# A minibinder for an Enterococcus faecalis ParB-domain protein

The target was a ParB N-terminal domain-containing protein from Enterococcus faecalis, possibly just one domain of it.

Target sequence: MGKLIGKLYETKDYSKFKFLKGNRAIKEKRSLIESIEKSGILVPIDVNEKFEIIDGQTRFLIARKLNKSIPYIISKGLNLDDVIELNSTIKTWKIGDFIRKYSMDGMNEYKKLQFIVKKYKNISPSSLISLAMGNKHYDGNSQELVKTGQFSFITTRNL

Its site combined helical residues, including K112, F115, I116 and L131, with loop residues such as Y120, I123, G134 and F153. The starting binder, 71 residues long, met this surface with helix 1, helix 2 and the loop between them.

Starting binder: MRVRFLKSNGEPNKEAVEFVQDYFEKVVKNSDEENLKLIKKYPQTLLEIAKILAFFEFGVDMKDYEFEIIN

Co-folded model of the target and the binder:
Amino acid sequence: MGKLIGKLYETKDYSKFKFLKGNRAIKEKRSLIESIEKSGILVPIDVNEKFEIIDGQTRFLIARKLNKSIPYIISKGLNLDDVIELNSTIKTWKIGDFIRKYSMDGMNEYKKLQFIVKKYKNISPSSLISLAMGNKHYDGNSQELVKTGQFSFITTRNL
Amino acid sequence: MRVRFLKSNGEPNKEAVEFVQDYFEKVVKNSDEENLKLIKKYPQTLLEIAKILAFFEFGVDMKDYEFEIIN
């Protein structure tokens, strides 16, 4: 299990974010636009404590155009050069990290899911989600629902 | 594939038992072909998930409830 370097946050308040002086957005590829439209931002945006974007400016711009939430982490005391070095060591956020985040935020469906994921460590979270949802094997739609706070178990109450 | 309640220590909570059986069957019924392969690999895990969800729903600790998995 990797070391937690920072807390994962999310927001649609795009006005909080600032670009570093001299930082230039990389040309947008259609495949990245389609990925973000389908799945949202998969790799959180890195900001410093002043909300200056250290990494992920292109992903931010695309998500803003598409009215998507911005998942981000706060990396204190970093500039652009420091973030380049850190990207080789920063753990990519996994589905389990999102499950933990929403569970800590108090969402009951995620508290239940987090409990199951922690109990069955020998089974991948995606497989556990597939077992729990019961209508479809692991796919991008299932993971998008989990990552955006929309996961719920199949209900039996209307039977 | 479904599960059937066999026994518990003492009087079973009928709502929790029905929940476990219904949840397991609903997951199996709604699964596509690939997810059915996953269920066949981990049928006991699906049963345990159903028991955990019953605990969250009804407050019933189902560790001593025995179910039989039926194809």

All structures and binding effects here were computed, and none was tested experimentally. Each candidate was made from the current lead, the best design so far, and compared with it. Residues numbered above 100 belong to the target, and all swaps were in the binder.

## Away from the contact surface

P43S, in helix 2, gave a predicted gain and became the current lead. Neither side chain touched the target steadily, so contacts did not explain the result. Proline lacks a backbone NH, and replacing it may have steadied the helix.

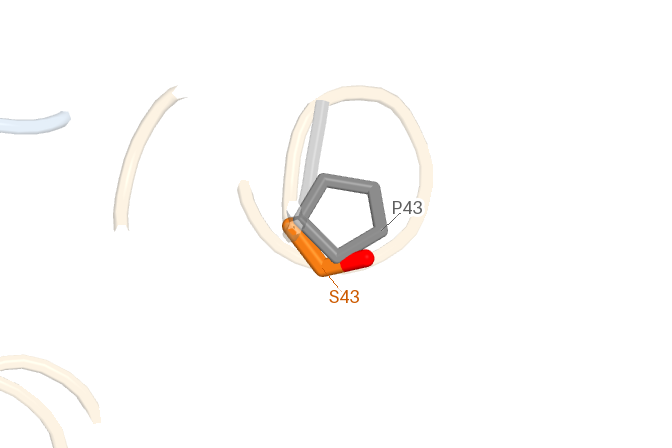
P43S, with the old side chain gray and the new one orange; target residues are blue in these close-ups, but none is near enough here. Only one of the repeated predictions is pictured each time, with dashes for its possible hydrogen bonds; the text counts only contacts that most of the models share.

N13S left predicted binding unchanged and was set aside. This loop position made no lasting target contact with either small polar residue.

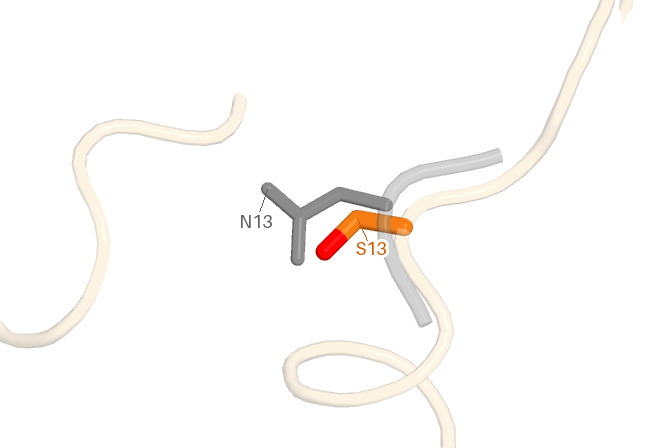
N13S, with no target residue close enough to draw.

## Helix 1 and the connecting loop

K26M made no appreciable predicted difference. Lysine in helix 1 had rested against target I154 and T155 and hydrogen-bonded to the T155 backbone. Methionine kept only I154, suggesting that the hydrogen bond was dispensable. The current lead stayed.

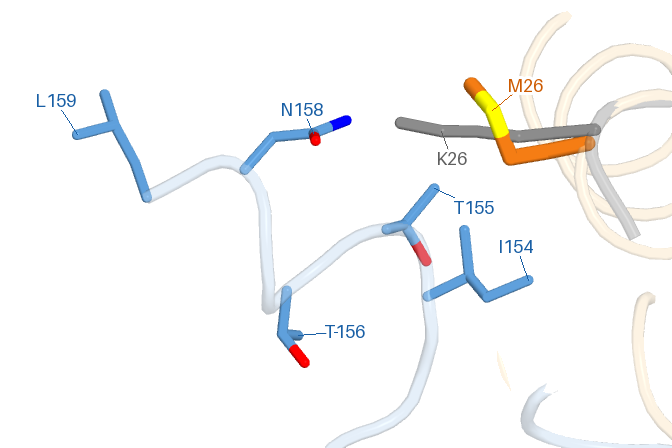
K26M beside target I154, T155 and L159.

D32E was also computed to be neutral and was not kept. The loop aspartate had touched target K136 and hydrogen-bonded to the H137 backbone. The longer glutamate bonded to N135 instead, apparently an even trade of polar partners.

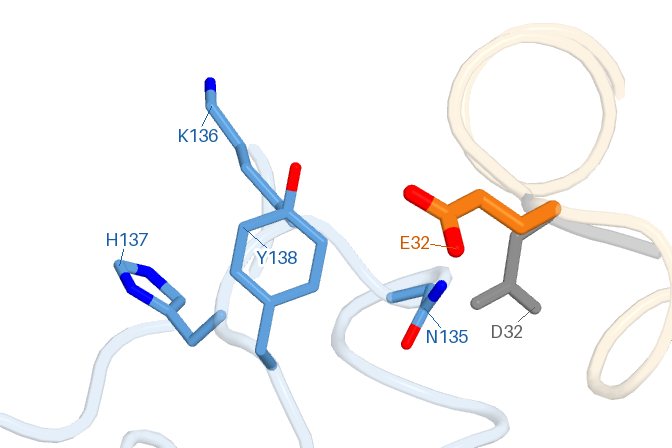
D32E near target N135, K136 and H137.

## The patch around target F153 and I154

L53T brought a predicted loss. Leucine in helix 2 had nestled against target K112 and F153, whereas threonine only grazed F153 and T155. The shorter, more polar side chain probably covered the aromatic ring and the lysine's hydrocarbon stem poorly.

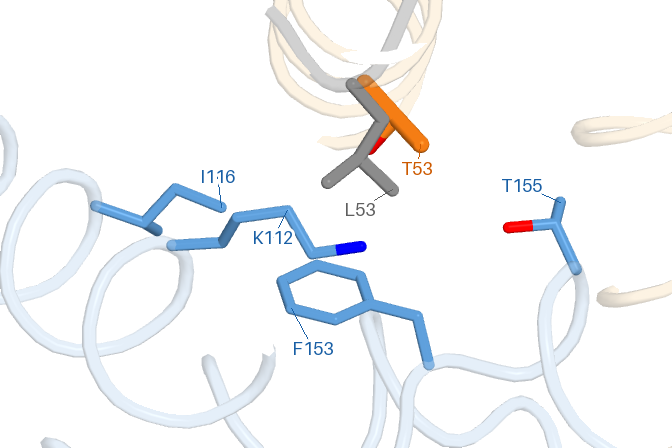
L53T among target K112, I116, F153 and T155.

With K26L, predicted binding was unchanged, and lysine stayed. Leucine gave up the backbone hydrogen bond but retained target I154 and T155 and reached L159. Nonpolar contact seemed an adequate substitute for lysine's charged tip.

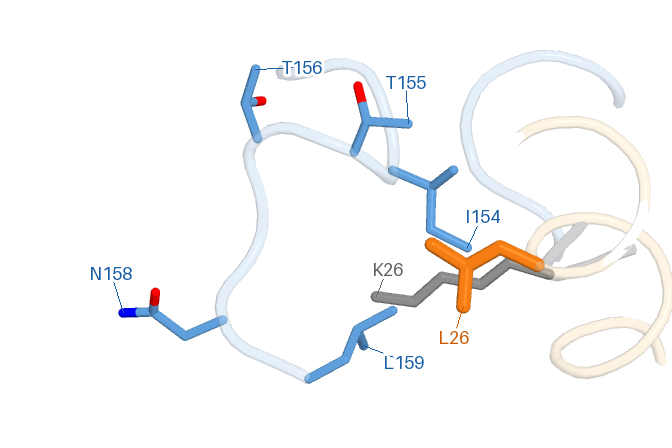
K26L beside target I154, T155 and L159.

L53K was computed to be strongly unfavorable. The complex could no longer be modeled reliably, leaving no new contacts to interpret. Plausibly, a positive charge was ill suited to leucine's nonpolar berth beside target F153 and the like-charged K112.

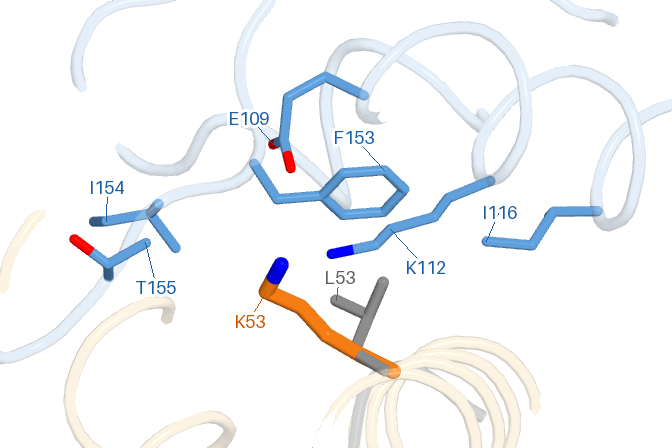
L53K near target E109, K112 and F153.

## Around target L131 and Y120

V27L improved predicted binding and joined P43S in the current lead. Valine in helix 1 had touched target G134, while the longer leucine reached L131, a likely better hydrophobic partner. Binder Y23 moved its hydrogen bond from the A132 backbone to that of L131, and binder N30 gained backbone hydrogen bonds with N135 and K136, although D32 lost its hold on K136 and H137.

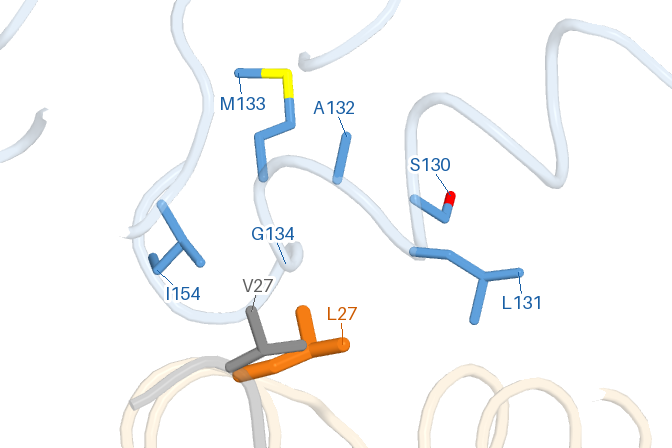
V27L beside target L131, G134 and I154.

E48M produced a large predicted loss. Glutamate in helix 2 had hydrogen-bonded to target Y120, and the methionine candidate yielded no trustworthy binding arrangement. The missing polar partner may have mattered, though this bond was not a steady feature of every lead.

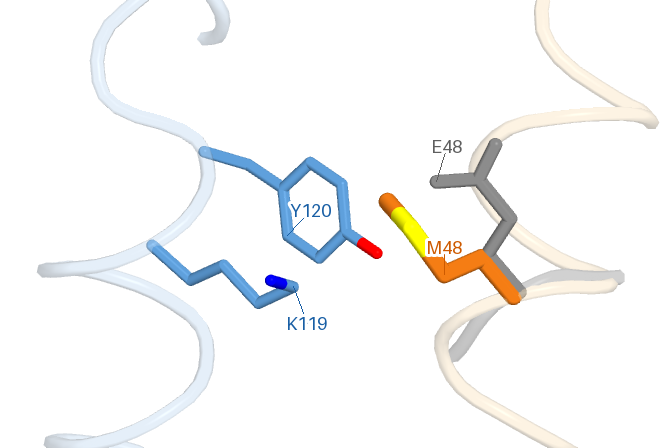
E48M, laid onto the earlier design's pose, near target K119 and Y120.

## The helix 1 face

K26V sharply reduced predicted binding. Valine still touched target I154, as lysine had, and added N158, but binder Y23 and L27 lost their contacts with L131. Since methionine and leucine had been tolerated in an earlier lead, losing the charge was an unlikely cause. Valine's short, beta-branched shape may have disturbed how the helix sat.

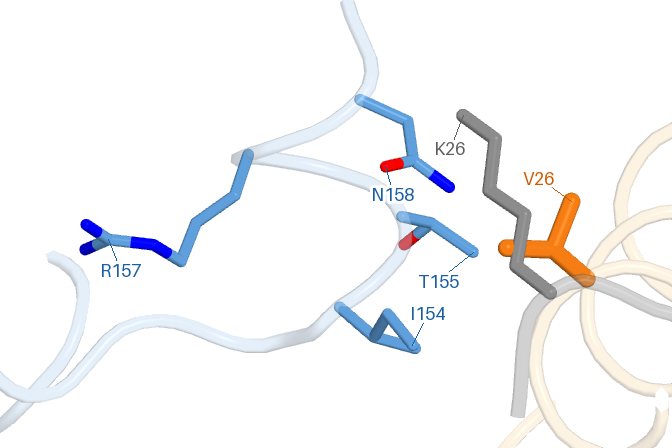
K26V near target I154, T155 and N158.

F19L had essentially no predicted effect and was not adopted. Phenylalanine had leaned on target T155, which leucine merely brushed, so the ring's contact alone apparently contributed little.

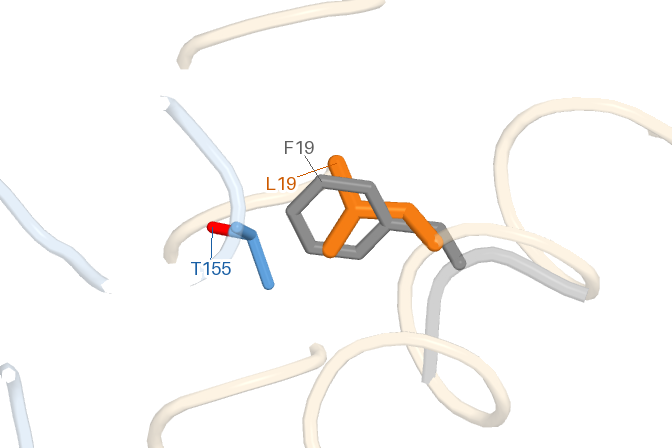
F19L beside target T155.

## The helix 2 face

For L38Y, the predicted loss was large. Leucine had fitted against target S127 and L131, but tyrosine lay against H137 instead. Binder Y23 and L27 also lost L131. The ring was probably too bulky for leucine's place, and new contacts elsewhere did not compensate.

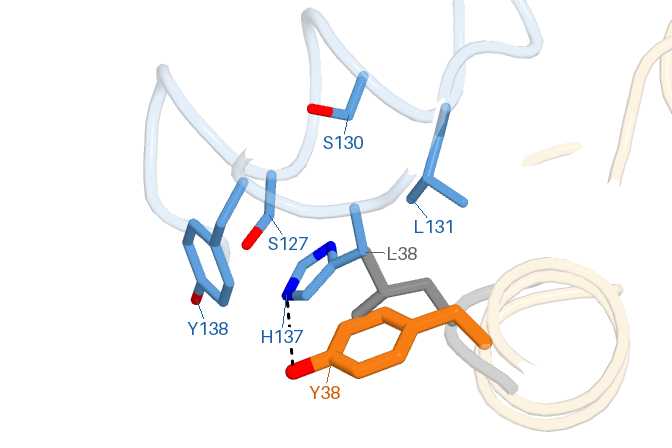
L38Y among target S127, L131 and H137.

L27A+I49F was computed to be highly unfavorable. Alanine surrendered leucine's contact with target L131 and only skimmed G134 and I154. Phenylalanine kept isoleucine's partners, I116 and Y120, and added L128, L131 and A132. Lost hydrophobic contact at 27 or crowding at 49 could have been responsible, but neither swap was tested alone.

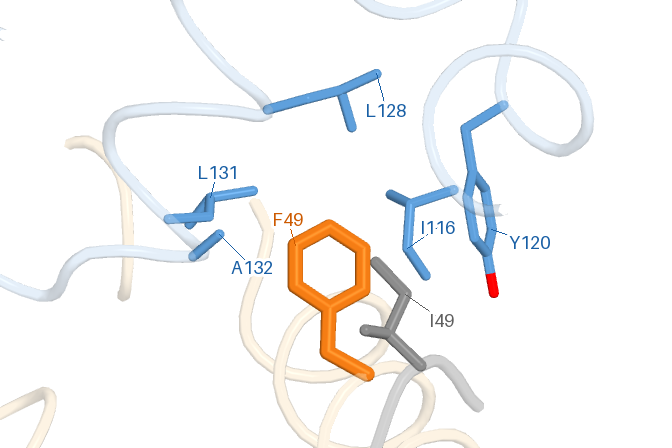
I49F among target I116, Y120, L128, L131 and A132.

I49T greatly reduced predicted binding. Isoleucine had sat against target I116 and Y120, and with threonine no dependable placement of the binder emerged. Threonine is similarly branched but smaller and polar, suggesting that this spot needed a well-fitted hydrophobic group.

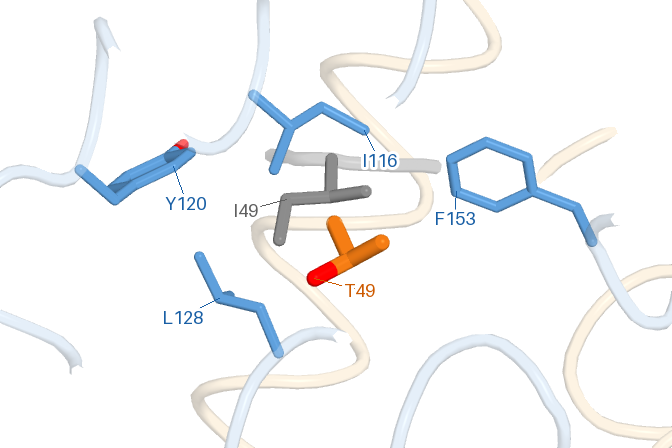
I49T near target I116, Y120, L128 and F153.

## Contacts with target T155, L131 and K112

F19Y+Y42E delivered a predicted gain, and both swaps entered the current lead. In helix 1, tyrosine preserved phenylalanine's contact with target T155 and added a hydrogen bond to it. In helix 2, glutamate touched I123 and L131 as the old tyrosine had, presumably through its hydrocarbon stem. The new bond was an appealing explanation, but the gain could be assigned only to the pair.

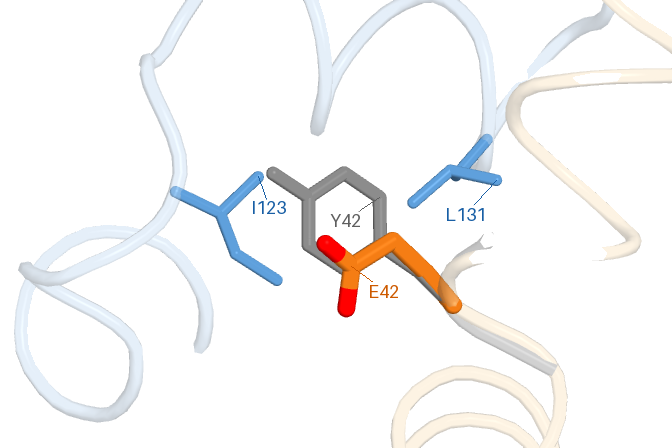
Y42E beside target I123 and L131.

L46F caused a steep predicted loss. Leucine in helix 2 had touched target L131, and phenylalanine reached I123 as well. Binder E42 and T45 gained hydrogen bonds to N122, but Y19, Y23 and N30 all lost interactions. The larger ring may have shifted the binder at the expense of helix 1.

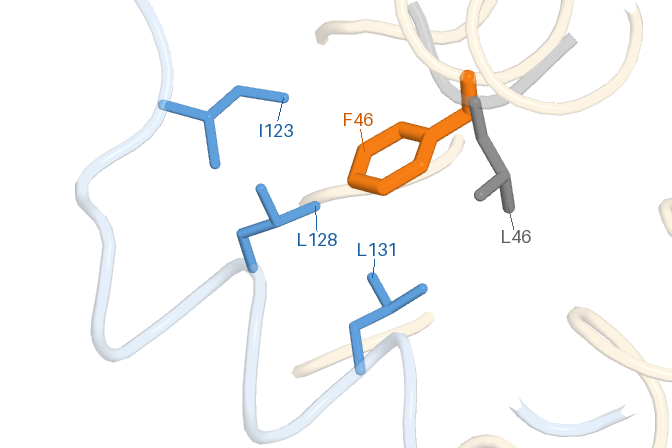
L46F near target I123, L128 and L131.

L27V+L53E was computed to be very unfavorable. Valine retreated from target L131 to G134, undoing the earlier swap. Glutamate retained leucine's contacts with K112 and F153 and formed a salt bridge with K112, while binder Y19 lost T155. Either swap could have hurt, and the salt bridge did not rescue the pair.

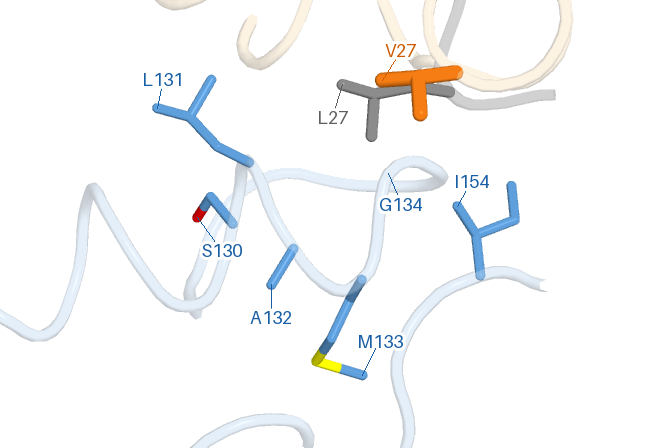
L27V beside target L131, G134 and I154.

## The resulting interface

The best design carried F19Y+V27L+Y42E+P43S. Its predicted binding was much improved over the start, and its interface was modeled with confidence.

Final binder: MRVRFLKSNGEPNKEAVEYVQDYFEKLVKNSDEENLKLIKKESQTLLEIAKILAFFEFGVDMKDYEFEIIN

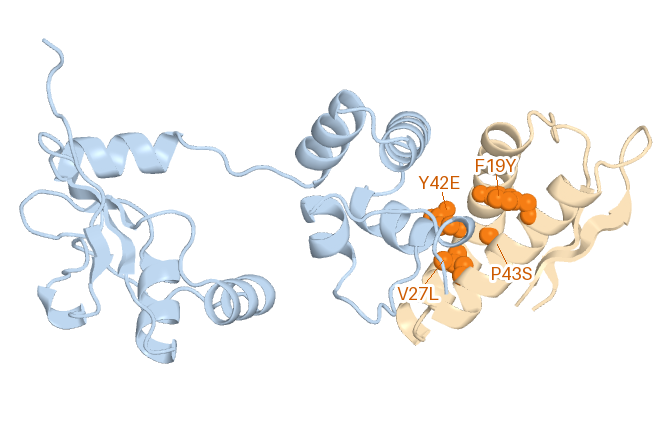
The final complex, with the target pale blue, the binder pale orange and side chains that differ from the start as orange spheres.

## What this target wants from a binder

The predictions favored medium-sized aliphatic side chains at the heart of the interface. Binder L27, L38 and L46 gathered around target L131, I49 met I116 and Y120, and L53 met K112 and F153. Binder I52 and F56 extended this surface over target F115, though neither was varied.

Around that core, the favored design had hydrogen bonds from binder Y19 to target T155, from Y23 to the L131 backbone, and from N30, D32 and N35 to the stretch between S130 and K136. Glutamate at 48 was preferred to methionine and serine at 43 to proline, while glutamate at 42 was supported only together with Y19. Position 26 tolerated lysine, methionine or leucine, and position 32 either acidic residue.

The predictions argued against aromatic rings at 38 and 46, threonine at 49 or 53, lysine at 53 and valine at 26. They also favored leucine over shorter residues at 27. Extra contacts did not ensure a predicted gain, especially when they came at the cost of the fit around target L131.